User: The target is a cupin type-2 domain-containing protein from Actinomycetes.

Target sequence: MPIIRPHEAQQFAAHGSTFASYVSPRRGAKELCAWKLTVPAGQMGIAHRPSNEEVLLVLDGSLSVSLDGVVEEARAGAVIVVPAGSEVKVDGGATDSSAWVTTTPGLQATTVDGAVLSPPWAQ

Starting minibinder: SEDEELLAAMKEYAEQLAKAARLAARKAAKKSGKKVKYNVTFTIVLKRYDDEGNIVTRHEIIVIVILN

In silico complex, binder last:
């Protein structure tokens, strides 16, 4: 089984956050997609609906998560489950934070205004 | 090449973000009933590293959205 080391991840920076892509369809994945999300303190996310179910494991710091209108803090060690089609917004907390994100291949995000985004770290 | 495919994906994403920004701006103008100036810049960066942690490639797309 191949080991993917941090320097081998494709590092994307977009809308104030970074997305270190380890596992994606472009990299040969068939059933899973995964990246390390880094969110600077206080960084606001983009509200969206994912096409695929997502799991986020908070690695460091904390995130403020709005899921279908319910806002909760998720600290390191917490797991956030975002059902496909749910409205989610992930904002940075008081300190720089990171999370491991796992989903299925080909994730798209639909913004609240109806725009469809195809994040390159998930394609 | 792999880099060409990644850059194409980044360009597509940048175009989608620009469309998203224009839609958001039009919705805000419609809700307020006022003409809304909209000027947003955002950046998409892709970095690749070697085994020693040095950056070996860096690609950057800058998106500027202006709506009068």
């Amino acid at each position: 089984m191949p080991i993917i080391r941090p320097h081998e991840a494709q590092q994307f920076a977009a809308h104030g956050s970074t997305f270190a892509s380890y596992v994606s369809p472009r990299r040969g994945a068939k059933e899973l997609c995964a990246w390390k999300l880094t969110v600077p303190a206080g960084q606001m996310g983009i509200a969206h609906r994912p096409s695929n179910e997502e799991v986020l494991l908070v690695l460091d710091g904390s995130l403020s998560v709005s899921l279908d209108g319910v806002v909760e803090e998720a600290r390191a060690g917490a797991v956030i489950v975002v059902p496909a089609g749910s409205e989610v917004k992930v904002d940075g907390g008081a300190t720089d934070s990171s999370a491991w994100v796992t989903t299925t291949p080909g994730l798209q995000a639909t913004t609240v205004d109806g725009a469809v985004l195809s994040p390159p770290w998930a394609q | 090449s792999e880099d060409e495919e990644l850059l194409a994906a980044m360009k597509e994403y940048a175009e989608q973000l620009a469309k998203a920004a224009r839609l958001a701006a039009r919705k805000a103008a419609k809700k307020s009933g006022k003409k809304v100036k909209y000027n947003v810049t955002f950046t998409i960066v892709l970095k690749r590293y070697d085994d020693e942690g040095n950056i070996v490639t860096r690609h950057e797309i800058i998106v500027i959205v202006i709506l009068n």

All structures and outcomes here come from computation, not from experiment.

Does the binder gain predicted affinity with histidine in place of Tyr13, isoleucine in place of Leu17 and methionine in place of Lys47?

Expert: No, predicted affinity is far poorer, so the starting design remains the incumbent. On the binder's helix, Tyr13 hydrogen-bonds to target His15 and lies against the target stretch from Leu117 to Trp121, while Leu17 touches target His15 and Leu117. On its first strand, Lys47 pairs backbones with target Gln11. The variant has no reliable bound model, and no single change can be blamed.

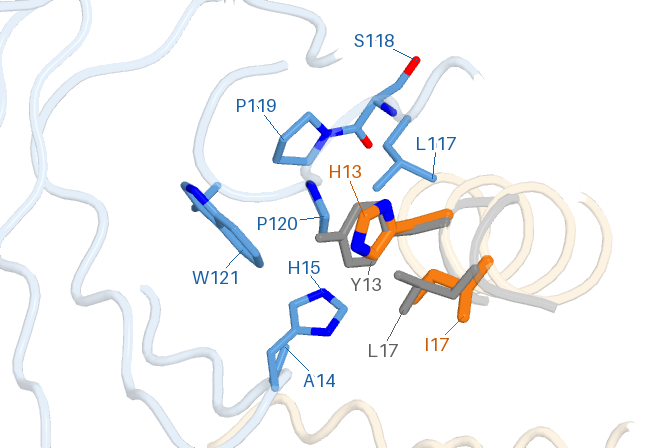
Histidine in place of Tyr13 and isoleucine in place of Leu17 near target His15 and Leu117, with old side chains gray, new ones orange and target residues blue. Throughout, dashed lines are the polar contacts of just the one model drawn; a bond that most other predictions lack is treated as absent in the text.

User: Rank phenylalanine in place of Leu17, glycine in place of Ala20 and threonine in place of Lys27, together, against the incumbent.

Expert: The incumbent is predicted to bind far more strongly. Its Ala20 grazes target Ala115 and Leu117, and its Lys27 forms a salt bridge with target Asp113. The variant's placement is uncertain, but phenylalanine may crowd target His15, and glycine may destabilize the helix.

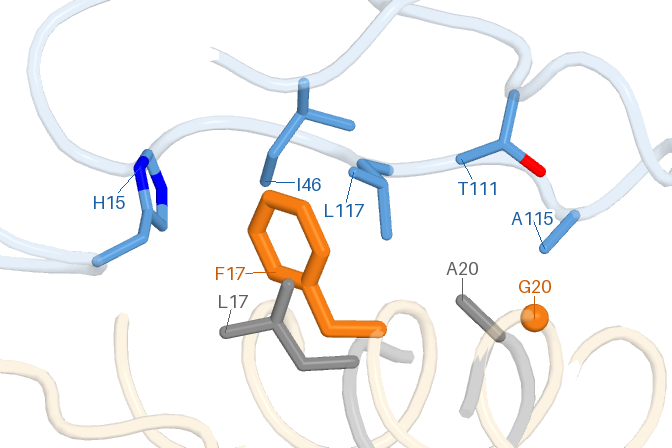
Phenylalanine in place of Leu17 and glycine in place of Ala20, overlaid on the incumbent's pose near target His15, Ala115 and Leu117.

User: How does isoleucine in place of Gln16 look for binding?

Expert: Poor; modelled binding deteriorates sharply, leaving no dependable complex. Binder Gln16 rests on target Leu117 and hydrogen-bonds to both the backbone and side chain of target Ser118. Isoleucine's side chain can make neither bond, which probably explains the loss.

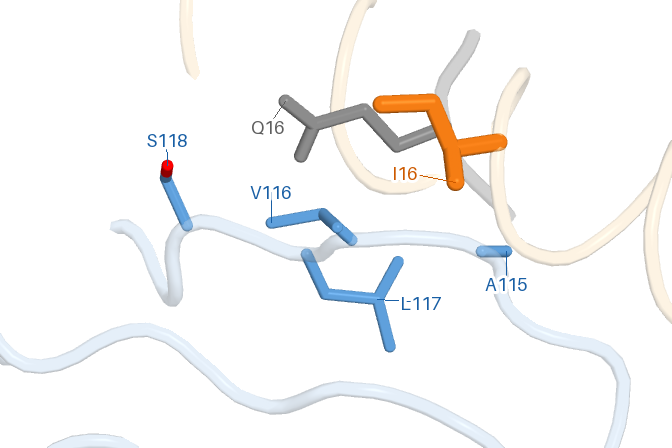
Isoleucine in place of Gln16, near target Leu117 and Ser118.

User: I'm tempted to drop the variant with histidine in place of Tyr13, phenylalanine in place of Gln16 and isoleucine in place of Leu23. Would I miss a better binder?

Expert: No, drop it; predicted binding declines steeply. Its contacts are unclear, but it removes the tyrosine and glutamine that bond to target His15 and Ser118, and reshapes the side chain resting on target Ala115.

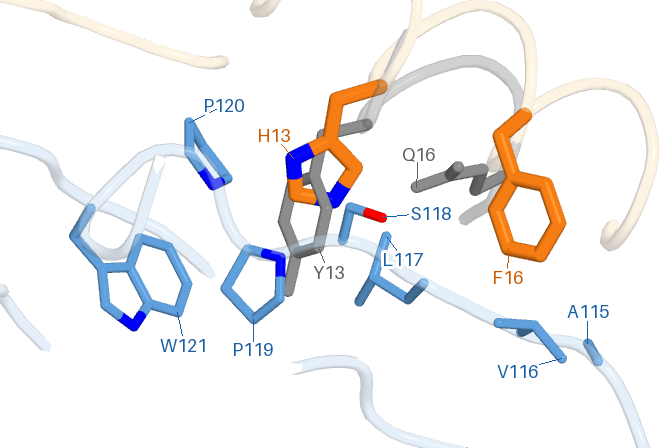
Histidine in place of Tyr13 and phenylalanine in place of Gln16, along target Ala115 to Trp121.

User: Tighter or looser with asparagine in place of Tyr13, aspartate in place of Thr43 and glutamate in place of Ile44?

Expert: Much looser, by prediction, with no trustworthy arrangement. Binder Thr43 skims target Ala13 to His15, and binder Ile44 leans on target Ala14. Acids may suit that largely nonpolar patch poorly, though losing the tyrosine ring could be enough.

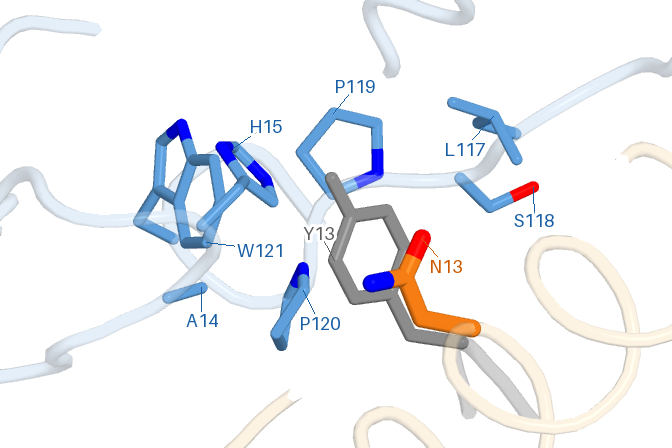
Asparagine in place of Tyr13, overlaid on the incumbent's pose near target His15 and Trp121.

User: Does phenylalanine in place of Lys27 give better expected affinity than the incumbent has?

Expert: No, computed affinity is about equal. The salt bridge to target Asp113 gives way to a glancing contact, suggesting that this charge pair contributes little.

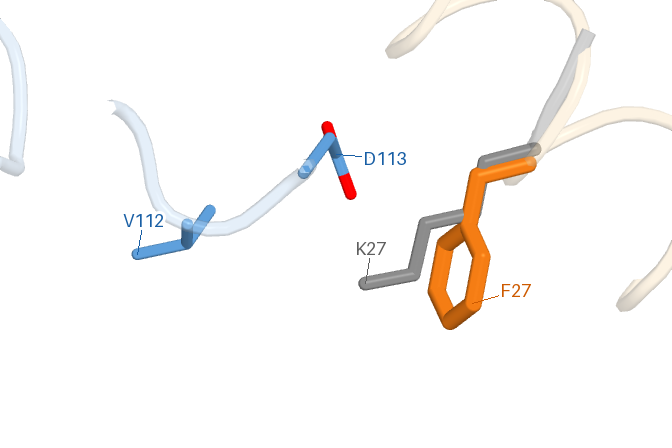
Phenylalanine in place of Lys27, near target Val112 and Asp113.

User: Which is predicted to bind more strongly, the incumbent or a variant with glutamate in place of Lys11, alanine in place of Lys30 and alanine in place of Leu46?

Expert: The variant appears stronger in the predictions and becomes the incumbent. Binder Leu46 touches target Gln10 and Phe12, whereas alanine keeps only Phe12. Binder Leu6 shifts from target Gln10 to Phe12, and binder Lys27 trades its salt bridge for a hydrogen bond to the backbone of target Asp113. Binder positions 11 and 30 have no lasting target contact before or after. A smaller residue at 46 may let the binder settle better, but no change is tested alone.

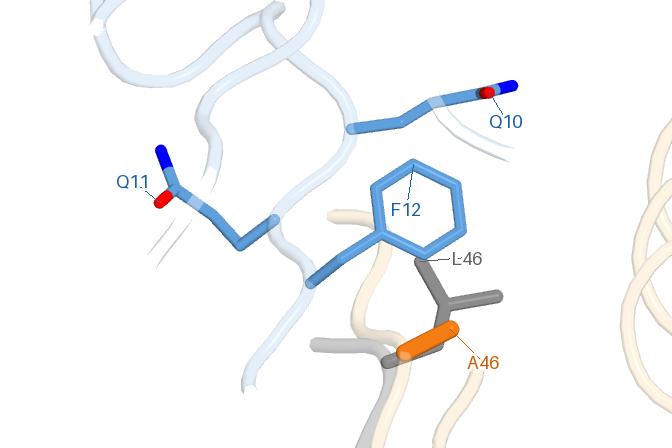
Alanine in place of Leu46, near target Gln10 and Phe12.

User: How does glutamine in place of Val45 look?

Expert: Unremarkable, with predicted binding unchanged. Either residue pairs with the target strand at Ala13 through a backbone hydrogen bond, so the side chain seems to matter little.

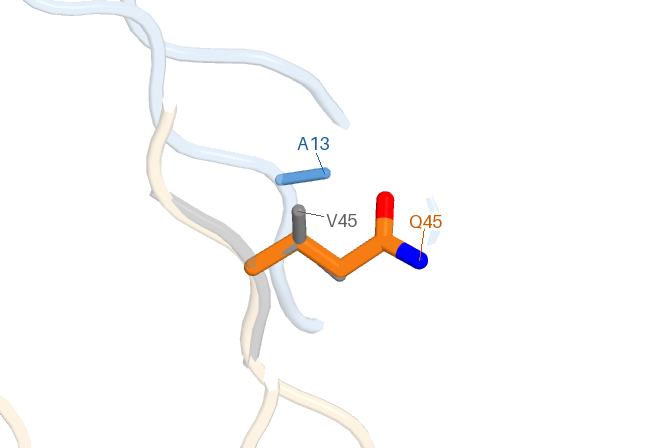
Glutamine in place of Val45, beside target Ala13.

User: Would skipping valine in place of Leu6 mean missing a better binder?

Expert: Yes, keep it; it is predicted to bind better and becomes the incumbent. Leucine touches target Phe12, while valine fits against both Phe12 and Gln10. Target Gln10 also gains a hydrogen bond with the backbone of binder Lys47 and loses one with binder Glu2. The shorter side chain plausibly lets the two strands fit more snugly.

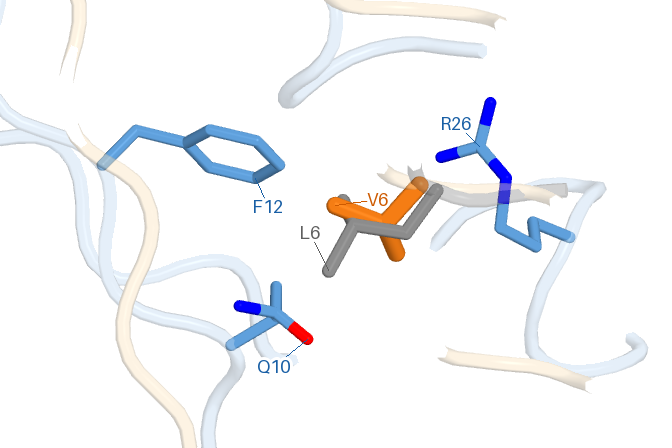
Valine in place of Leu6, near target Gln10, Phe12 and Arg26.

User: Tighter or looser with asparagine in place of Glu5?

Expert: Neither, really, in the model. Glutamate only brushes target Arg26. Asparagine lies against it and adds a backbone hydrogen bond, yet those contacts bring no evident gain.

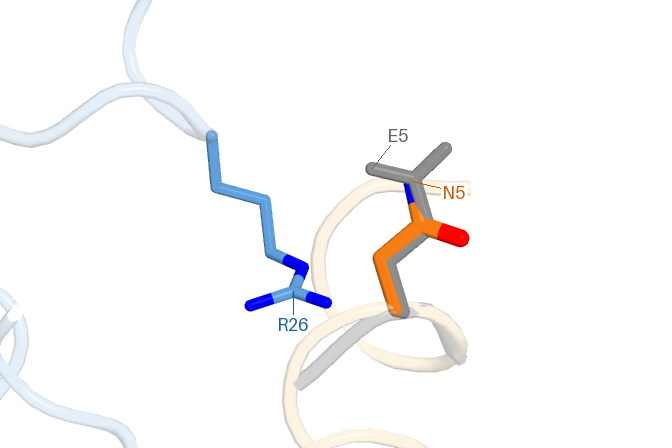
Asparagine in place of Glu5, beside target Arg26.

User: Does leucine in place of Tyr13 improve modelled affinity?

Expert: No, expected affinity is far poorer, and no convincing complex emerges. This change isolates binder Tyr13. Leucine is hydrophobic too, but probably cannot replace the ring's broad contact with target Leu117 to Trp121, and its side chain cannot hydrogen-bond to target His15.

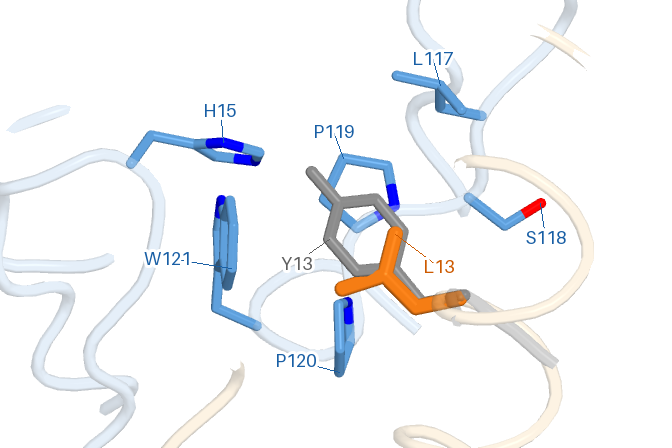
Leucine in place of Tyr13, overlaid on the incumbent's pose near target His15 and Leu117 to Trp121.

User: Rank arginine in place of Glu5, alanine in place of Leu17 and leucine in place of Lys47, together, against the incumbent.

Expert: The incumbent is predicted to bind more strongly. On the binder, Arg5 rests against target Arg26, Leu47 keeps the backbone bonds to target Gln10 and Gln11, and Met10 gains contact with target Phe12. Binder Ala17, however, loses target His15 and hardly reaches Leu117. That lost packing is a likely cause, though the adjacent arginines may also repel each other.

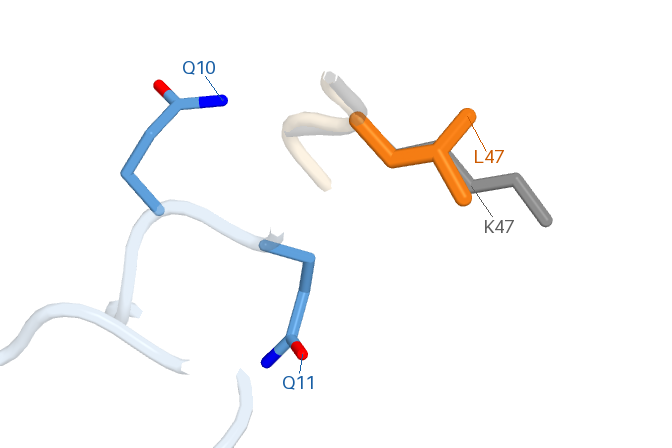
Leucine in place of Lys47, beside target Gln10 and Gln11.

User: How does aspartate in place of Tyr49 look for binding?

Expert: Unremarkable; computed binding holds level. Ring packing against target Gln11 becomes a hydrogen bond, and binder Lys47 now leans on that glutamine. Binder Asp51 swaps its hydrogen bond to target His7 for packing and escapes the like charge of target Glu8. These shifts may cancel out.

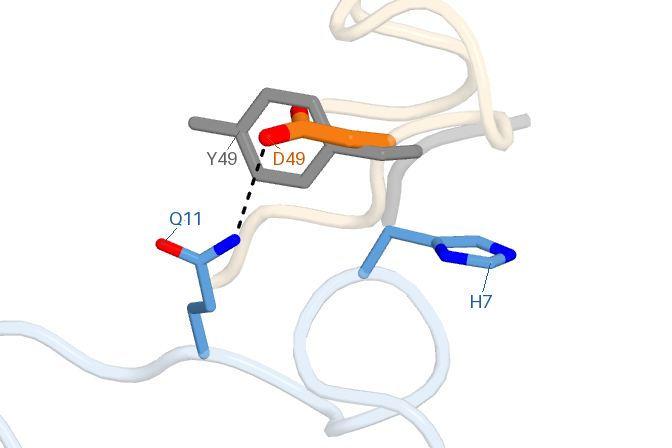
Aspartate in place of Tyr49, near target His7 and Gln11.

User: Would I miss a better binder by dropping the variant with leucine in place of Tyr13, isoleucine in place of Ala20 and histidine in place of Lys47?

Expert: No, drop it; predicted binding falls a long way, and the binder cannot be placed reliably. Leucine at 13 already causes a large loss alone, so any crowding of target Ala115 and Leu117 by isoleucine, or any effect of histidine, stays hidden.

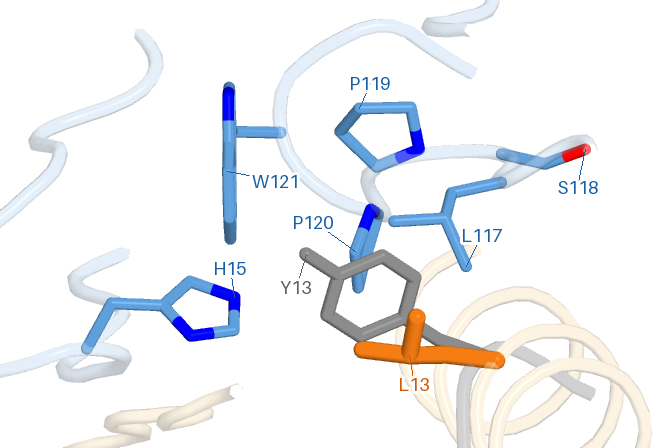
Leucine in place of Tyr13, overlaid on the incumbent's pose near target His15, Pro119 and Pro120.

User: Tighter or looser with isoleucine in place of Tyr13, alanine in place of Leu17 and leucine in place of Ile44?

Expert: Far looser, as modelled, with no clear bound arrangement. Both helix changes shrink side chains that cover target His15 and Leu117. They seem likelier causes than the change at binder Ile44, which only grazes target Ala13 in the incumbent.

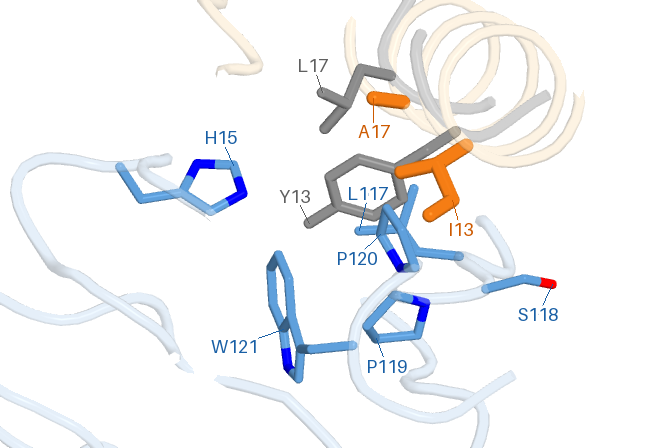
Isoleucine in place of Tyr13 and alanine in place of Leu17, overlaid on the incumbent's pose near target His15 and Leu117.

User: Does computed affinity improve with lysine in place of Glu52, leucine in place of Ile55 and lysine in place of Arg58?

Expert: No, predicted affinity is about equal. These positions, in a binder loop and the second strand, make no persistent target contact before or after, which may be why even a charge reversal is tolerated.

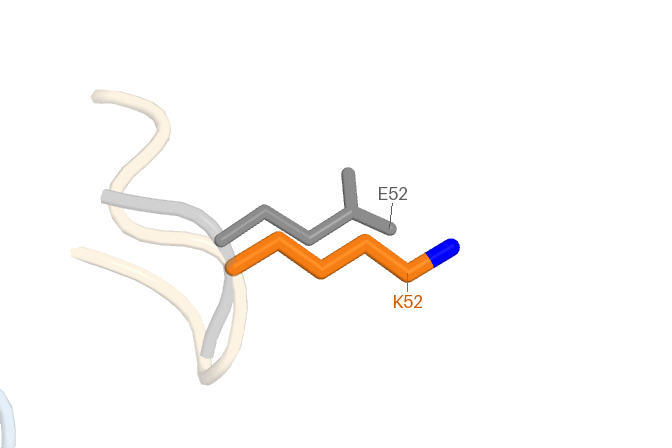
Lysine in place of Glu52, with no target residue close enough to draw.

User: Rank tyrosine in place of Lys47 against the incumbent: which is expected to bind more strongly?

Expert: Neither; they look equivalent in the predictions. The backbone bonds to target Gln10 and Gln11 persist. The ring adds contact with target Gln11, and binder Arg48 with target Gln10, without apparent benefit.

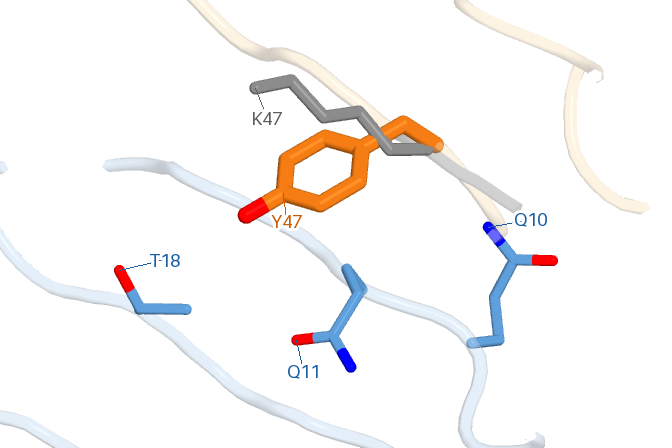
Tyrosine in place of Lys47, near target Gln10, Gln11 and Thr18.

User: Which design is best overall, and what does this target want from a binder?

Expert: The best is the incumbent: SEDEEVLAAMEEYAEQLAKAARLAARKAAAKSGKKVKYNVTFTIVAKRYDDEGNIVTRHEIIVIVILN

It carries Val6, Glu11, Ala30 and Ala46, and is predicted to bind far better than the starting design.

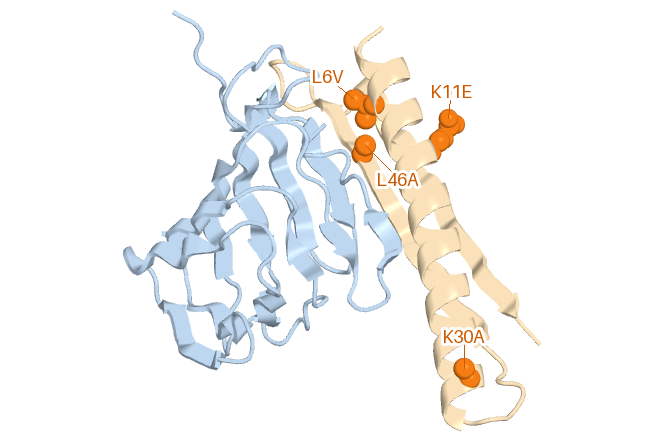
The whole final complex, with the target pale blue, the binder pale orange and side chains that differ from the start as orange spheres.

On the binder's helix, the predictions favor tyrosine at 13, bonding to target His15 and covering Leu117 to Trp121, and glutamine at 16, bonding to target Ser118. An aliphatic replacement at either is very costly even alone. Leucine at 17, against target His15 and Leu117, also looks preferable, though that evidence comes only from combined changes.

Near target Gln10 and Phe12, they favor compact nonpolar side chains: valine at binder position 6 and, less certainly, alanine at 46. Binder positions 45 and 47 hold the target strand through their backbones and accept the single changes tried. Extra contacts at the edges bring little predicted gain, so the priority is to preserve that strand pairing and avoid stripping the ring, hydrogen bonds or packing from binder positions 13, 16 and 17.